# Reading a minibinder's interface with LSm5, swap by swap

The target is U6 snRNA-associated Sm-like protein LSm5.

Target sequence: MTFSNPSTSNPSLLLPFELIDKCIGSKIHIIMKTDREIVGTFLGFDDFVNVVLEDVTEFENTPEGRRITKLDQILLNGNNITMLVPGGQGPEI

Starting binder sequence: SEEAFVEMMVDNAVRKMEKKGKIEDFEINIRIEGLSEKENEELGRKVKKIAKEAGSFSELRSRLIKLILEFLGLIPPGDPWELYIVFRKLPN

Modelled complex:
Amino acid sequence: MTFSNPSTSNPSLLLPFELIDKCIGSKIHIIMKTDREIVGTFLGFDDFVNVVLEDVTEFENTPEGRRITKLDQILLNGNNITMLVPGGQGPEI
Amino acid sequence: SEEAFVEMMVDNAVRKMEKKGKIEDFEINIRIEGLSEKENEELGRKVKKIAKEAGSFSELRSRLIKLILEFLGLIPPGDPWELYIVFRKLPN
Repeated sequence: MTFSNPSTSNPSLLLPFELIDKCIGSKIHIIMKTDREIVGTFLGFDDFVNVVLEDVTEFENTPEGRRITKLDQILLNGNNITMLVPGGQGPEI
Repeated sequence: SEEAFVEMMVDNAVRKMEKKGKIEDFEINIRIEGLSEKENEELGRKVKKIAKEAGSFSELRSRLIKLILEFLGLIPPGDPWELYIVFRKLPN
């Protein structure tokens, strides 16, 4: 289950830090190793790609459908992340 | 570092709360995916206790940061986790 995201075949695919830095303050779409995707305003990251977002919408695929949760802030450990997509809208609402 | 980001998240939350009211005007929810459900229940109880006991936003900030770092320390190195901080202004 932890790697059911279609892009998990390349779990270490990360943008160069210089491009990631340019995304600070902008909306970013994060695809997790689990069945979750996160969209929010990108506040920062570190060398281990731990990531902080604010004004967050989380999308989780469940057998009963897609669950949507609003959060104020999230800190994601880098081991959870498959892909970072600058400017993404996330999955269709 | 994890510690620096925890401090930033709590600072952001506390700063927003301070601009909008008093500590008692808010419900604060903190959860860590990566902990057991019992551990998250204990975390929640301690957050509510700190929110009731803190006499200032400075005290709230300090105690929440310490608490979050304590609970993150229960997660084995290399295991994935997520930290959620949510606050909501109560009606009235």

Every structure here, and the effect of every swap, is computed by prediction rather than measured.

## 1. Positions 16 and 84

The first design swaps K to H at position 16, in the binder's first helix, and Y to L at position 84, in its second strand. It ranks lower than the start, which remains the reference, meaning the best design so far. Neither binder is placed reliably on the target, so contacts cannot explain the difference.

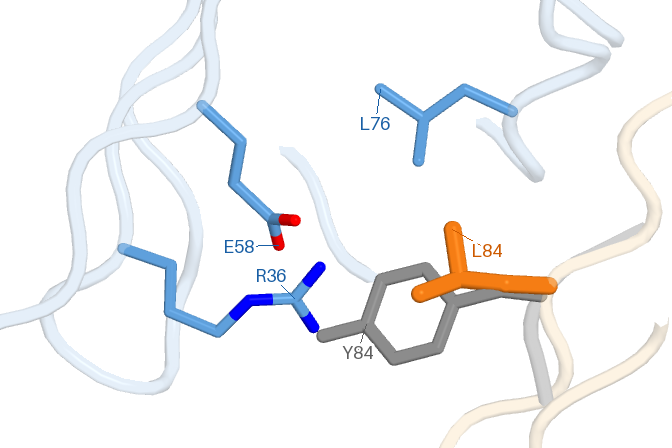
Y to L at position 84, with the old binder laid onto the new pose, the old side chain gray, the new one orange, and target R36, E58 and L76 blue. Only one of the repeated predictions is pictured each time, with dashes for its possible hydrogen bonds; a bond that most other predictions lack is treated as absent in the text.

## 2. Positions 12 and 85

With N to S at helix position 12 and I to L at strand position 85, predicted binding is weaker. Both swaps are chemically modest, and the binder's placement is still too uncertain to interpret.

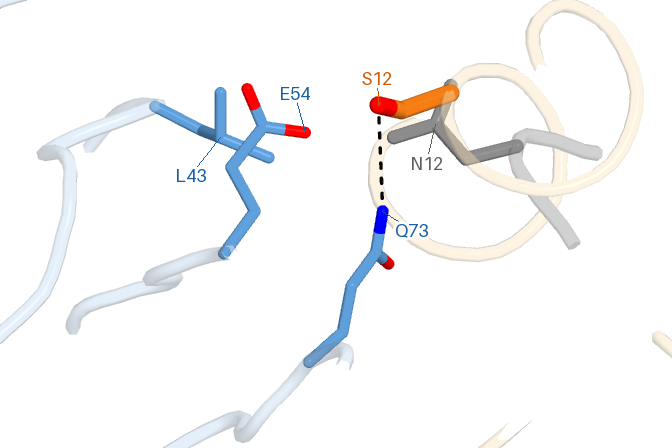
N to S at position 12, with target L43, E54 and Q73.

## 3. Positions 9 and 83

Swapping M to R at position 9 and L to M at position 83 lowers the ranking. The helix gains a charge and the strand a more flexible side chain, but no dependable pose shows which matters.

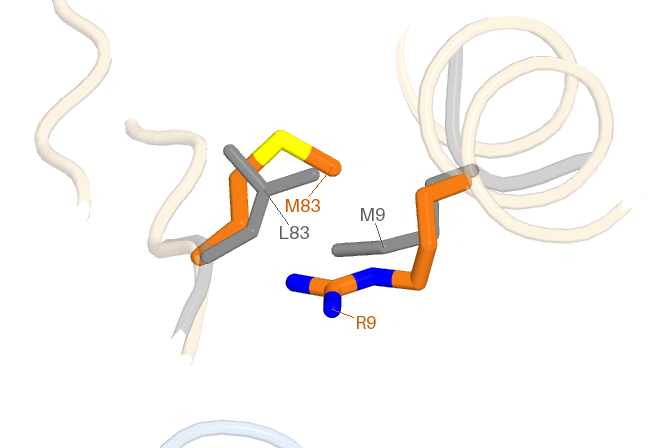
M to R at position 9 and L to M at position 83, with the old binder laid onto the new pose and no target residue near enough to draw.

## 4. Position 5

F to W at position 5, in the first helix, leaves the ranking about level. One aromatic side chain replaces another, and the binder still has no settled position.

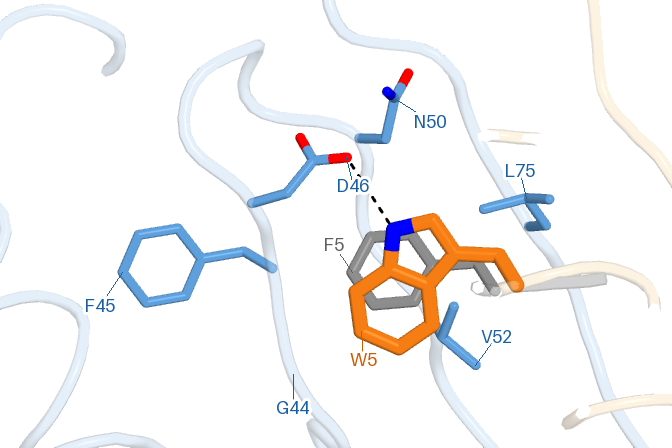
F to W at position 5, with target F45, D46, N50, V52 and L75.

## 5. Position 5

F to L at position 5 ranks higher and becomes the reference. The binder now docks in a defined way, with L5 against target F45, D46, N50, V52 and L75. Since neither F nor W gives such a pose, this largely nonpolar patch probably suits a smaller aliphatic side chain better than a rigid ring.

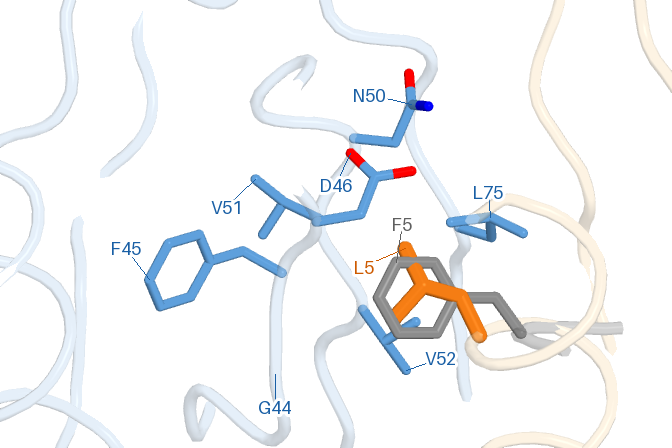
F to L at position 5, with target F45, D46, N50, V52 and L75.

## 6. Positions 5 and 84

L to M at position 5 and Y to W at position 84 leave predicted binding about the same, and neither is kept. M5 covers the same patch except for target N50. W84 still lies against target L71 and I74 but lacks tyrosine's hydrogen bond to target R36. Preserving most of the nonpolar contact may be enough here.

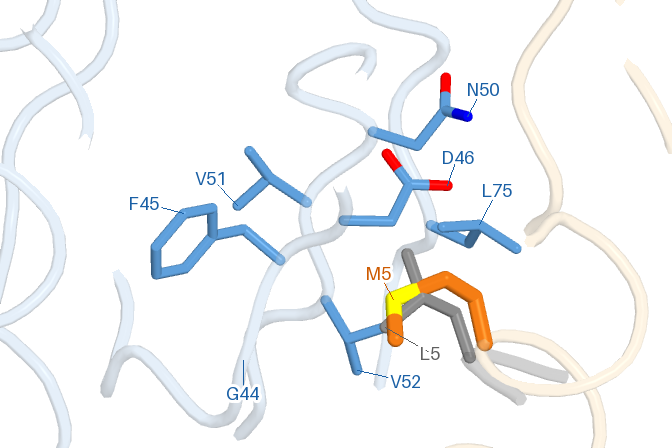
L to M at position 5, with target F45, D46, N50, V52 and L75.

## 7. Position 9

With M to D at position 9, the design ranks far lower. In the reference, M9 rests on target V52, Q73, I74 and L75 and makes a backbone hydrogen bond to Q73. With D9, the docking becomes uncertain. A short, charged side chain probably cannot cover this surface, and burying it would cost its contact with water.

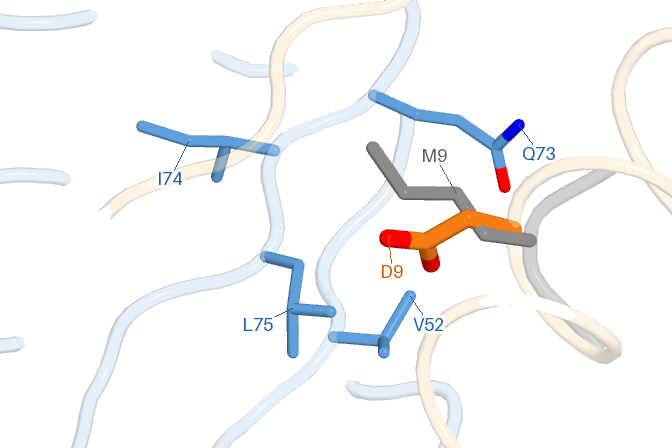
M to D at position 9, with the variant laid onto the earlier pose beside target V52, Q73, I74 and L75.

## 8. Position 5

L to K at position 5 weakens predicted binding. The defined pose, with L5 against target F45, V52 and L75, is lost. Lysine is long and flexible like methionine, so its charge is the likely difficulty, even with target D46 nearby.

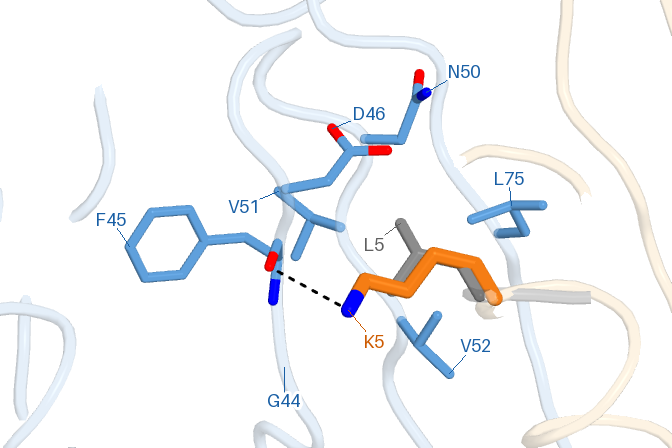
L to K at position 5, with target F45, D46, N50, V52 and L75.

## 9. Positions 78 and 82

This design swaps G to E at loop position 78 and E to L at strand position 82. It ranks about level, so design 5 remains the reference. E78 only grazes target N79. Position 82 gives up its salt bridge to target R36, keeps target L76 and adds target M32 and I74. Binder E33, in the first strand, takes over the bridge, while binder N12 leaves target L43. These gains and losses may cancel.

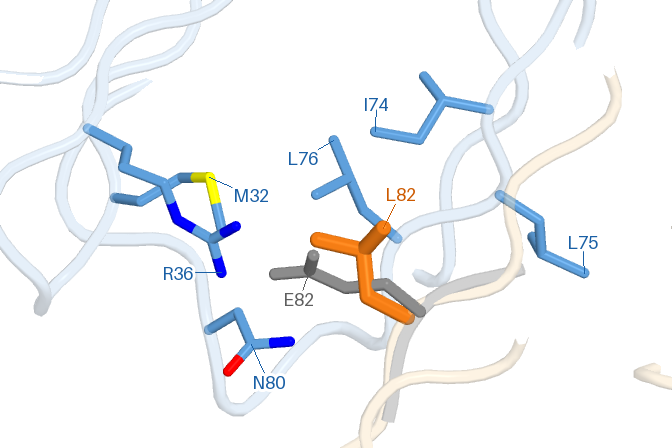
E to L at position 82, with target M32, R36, I74 and L76.

## 10. Positions 80 and 81

P to S at position 80 and W to F at position 81, both in the loop, make little difference to the ranking and are dropped. P80 skims target N80, whereas S80 meets target N77. F81 keeps tryptophan's contact with target L75 and adds packing and a backbone hydrogen bond with N77. Binder I85 loses its backbone bond to target D72, perhaps offsetting that gain.

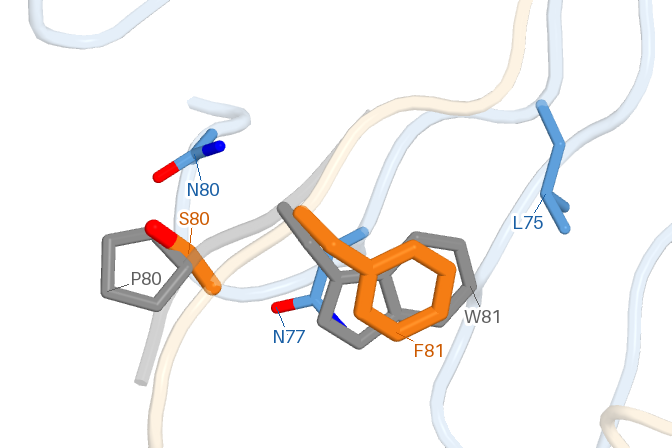
P to S at position 80 and W to F at position 81, with target L75, N77 and N80.

## 11. Positions 5 and 86

With L to M at position 5 and V to A at strand position 86, predicted binding is stronger, and both swaps carry forward. M5 again loses target N50. Position 86 shifts from target L71 to D72, while binder I85 and F87 lose their contacts with D72 and binder M8 gains target V52. The smaller alanine may let the strand settle differently, though its effect is not isolated.

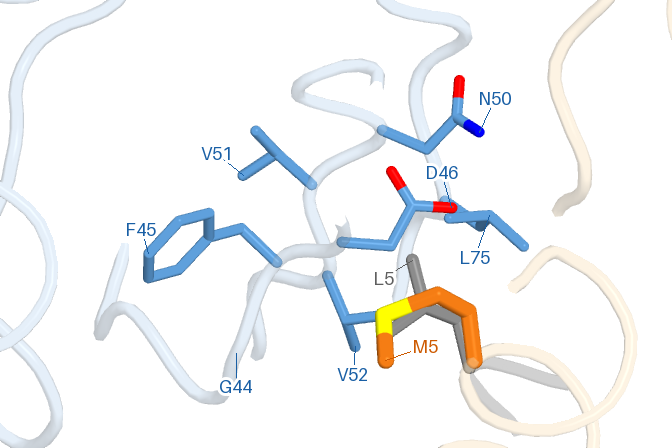
L to M at position 5, with target F45, D46, N50, V52 and L75.

## 12. Positions 5 and 82

M to L at position 5 and E to M at position 82 rank higher, giving a new reference. L5 regains target N50, and M82 extends beyond target L76 to M32, I38 and I74. Target R36 loses its bonds with binder positions 82 and 84 but pairs with binder E33. Broader nonpolar contact may help, although a similar exchange in design 9 brings no gain. This design outranks design 5 with the same L5, so the advance over it comes from M82, A86 or both.

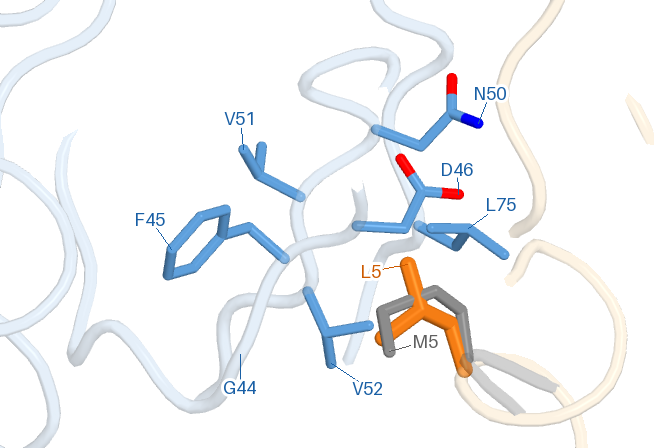
M to L at position 5, with target F45, D46, N50, V52 and L75.

## 13. Positions 12 and 13

Swapping N to R at position 12 and A to M at position 13 strengthens predicted binding, and both helix swaps are kept. N12 hydrogen bonds to target E54 and Q73, whereas R12 lies along target L43 and forms a salt bridge with E54. Arginine's long stem and positive tip plausibly suit that pair. Position 13 only brushes target Q73 before and after, but may share the credit. Elsewhere, binder I85 gains packing on target Q73 and binder M8 leaves target G44.

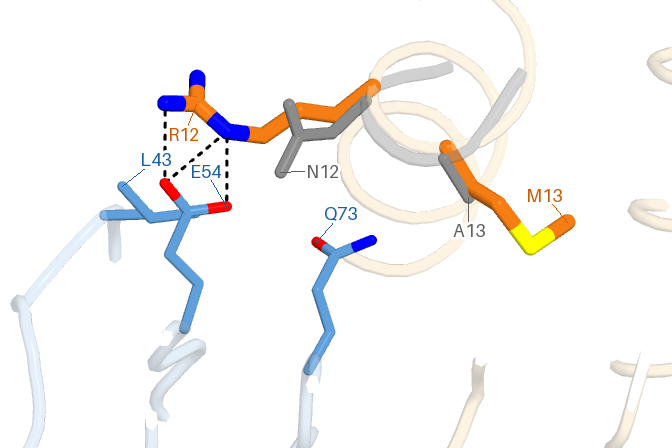
N to R at position 12 and A to M at position 13, with target L43, E54 and Q73.

## 14. Positions 1 and 16

S to E at position 1 and K to Y at position 16 rank far lower. In the reference, the terminal S1 sits at the edge of target D46 and K16 forms a salt bridge with target E54. The variant has no reliable placement. Losing the bridge, bringing a negative charge near D46, or both could be responsible.

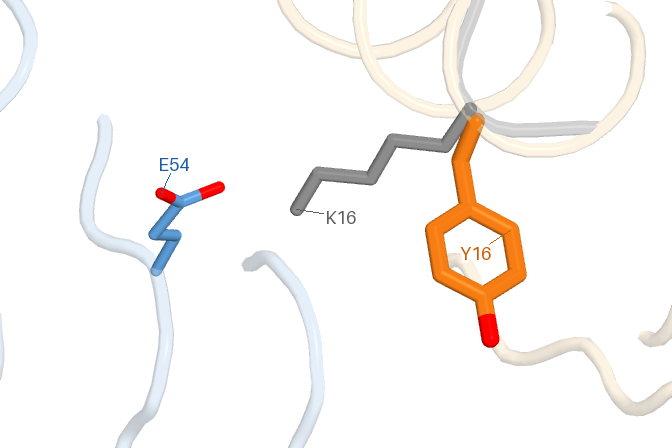
K to Y at position 16, with the variant laid onto the earlier pose beside target E54.

## 15. Positions 78 and 81

Predicted binding is essentially unchanged by G to T at position 78 and W to Y at position 81, so design 13 stays the reference. The loop keeps its hydrogen bonds to target N77, N79 and N80, and Y81 covers target L75 and N77 as W81 does. These bonds involve backbone atoms, which may explain the tolerance.

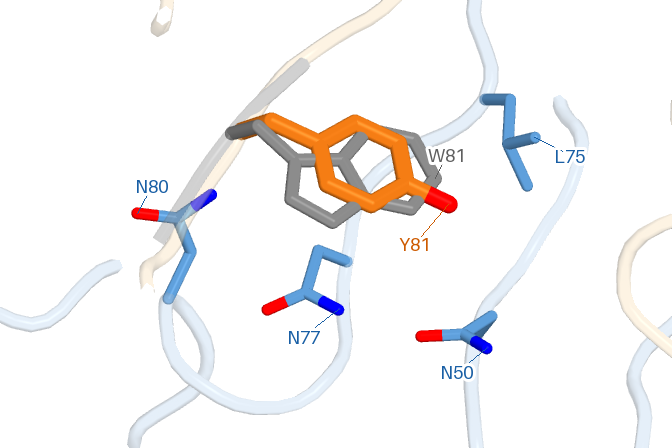
W to Y at position 81, with target N50, L75, N77 and N80.

## 16. Positions 13 and 84

With M to V at position 13 and Y to W at position 84, predicted binding is much weaker. Position 13 still grazes target Q73, and position 84 still meets target L71 and I74. However, target Q73 loses its backbone hydrogen bond with binder M9 and its packing with binder I85. W84 is tolerated in design 6, which casts suspicion on valine, a poor helix former, but the backgrounds differ and the cause remains open.

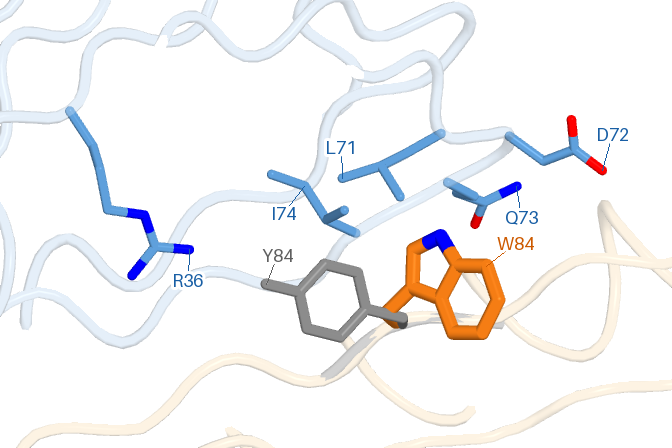
Y to W at position 84, with target R36, L71, Q73 and I74.

## 17. Positions 8 and 83

M to S at helix position 8 and L to I at position 83 rank about the same and are not kept. S8 gives up methionine's contacts with target L43 and V52, and binder M9 also loses V52. I83 preserves both packing and backbone pairing with target L75. The contacts of M8 appear dispensable in this combination.

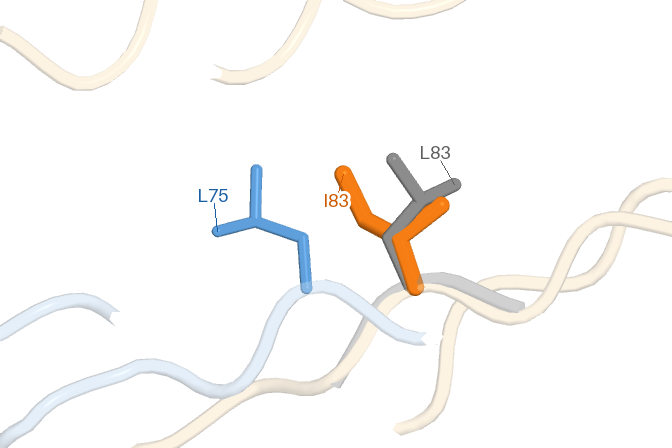
L to I at position 83, with target L75.

## 18. Positions 82 and 84

M to I at position 82 and Y to I at position 84 rank higher, and this becomes the reference. I82 keeps target L76 but releases M32 and I74, while I84 keeps target I74 but releases L71. The shrinking contacts do not explain the gain. One possibility is that isoleucine, branched at its beta carbon, favors the extended shape needed for strand pairing.

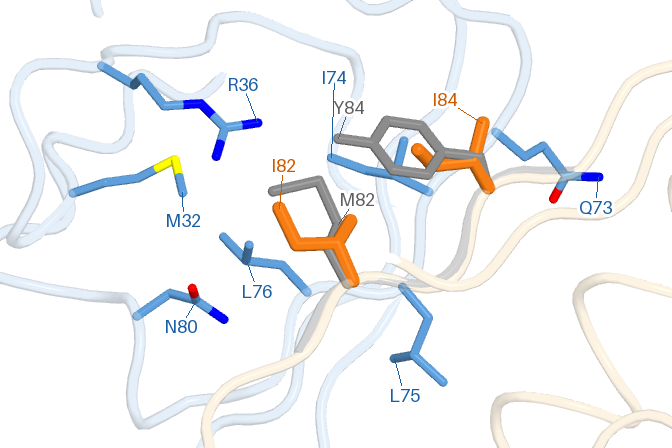
M to I at position 82 and Y to I at position 84, with target M32, R36, I74 and L76.

## 19. Positions 83 and 84

Swapping L to M at position 83 and I to L at position 84 makes predicted binding much weaker. M83 retains packing and backbone pairing with target L75, and L84 adds target L71 to I74. Binder I82 gains target N80, while binder P80 loses target N79. Such small shifts do not account for the drop. Lost beta branching may contribute, but neither swap is tested alone.

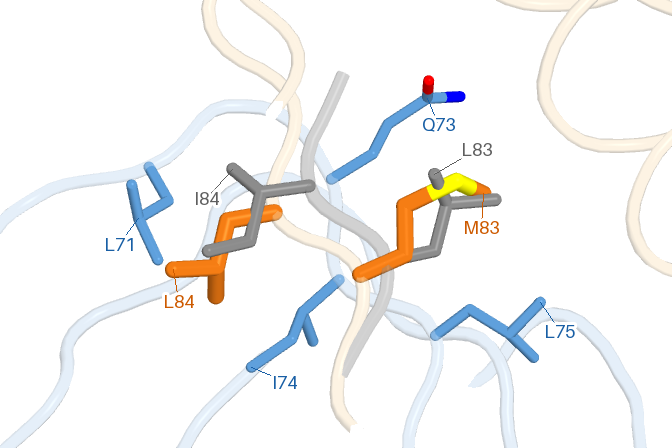
L to M at position 83 and I to L at position 84, with target L71, Q73, I74 and L75.

## What LSm5 wants from a binder

Design 18 is the best overall, ranking far higher than the start with a confidently predicted interface. It differs from the start by L5, R12, M13, I82, I84 and A86.

Final binder sequence: SEEALVEMMVDRMVRKMEKKGKIEDFEINIRIEGLSEKENEELGRKVKKIAKEAGSFSELRSRLIKLILEFLGLIPPGDPWILIIAFRKLPN

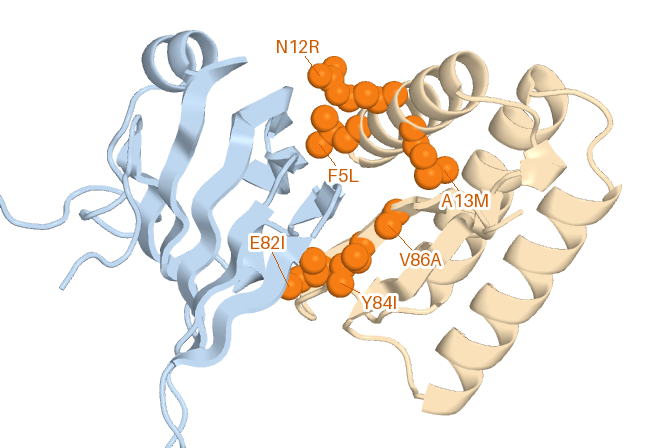
The final complex, with the target pale blue, the binder pale orange and side chains that differ from the start as orange spheres.

On the binder's first helix, the predictions favor aliphatic side chains: L or M at position 5 and M at position 9, covering the surface around target V52 and L75. Further along, they favor positive charges, R12 and K16, facing target E54. Binder E33 supplies the opposite charge for target R36.

The binder's loop and second strand pair with the target backbone, through positions 81, 83 and 85 opposite target N77, L75 and Q73. Position 81 accepts W, F or Y, and position 83 accepts L or I. The favored strand has isoleucines at 82 and 84, against target L76 and I74, and a small alanine at 86, though each arrives with a second swap.

The predictions argue most directly against an aromatic ring or lysine at position 5 and aspartate at position 9. They also strongly disfavor the pairs E1 with Y16, V13 with W84, and M83 with L84, without showing which member is responsible.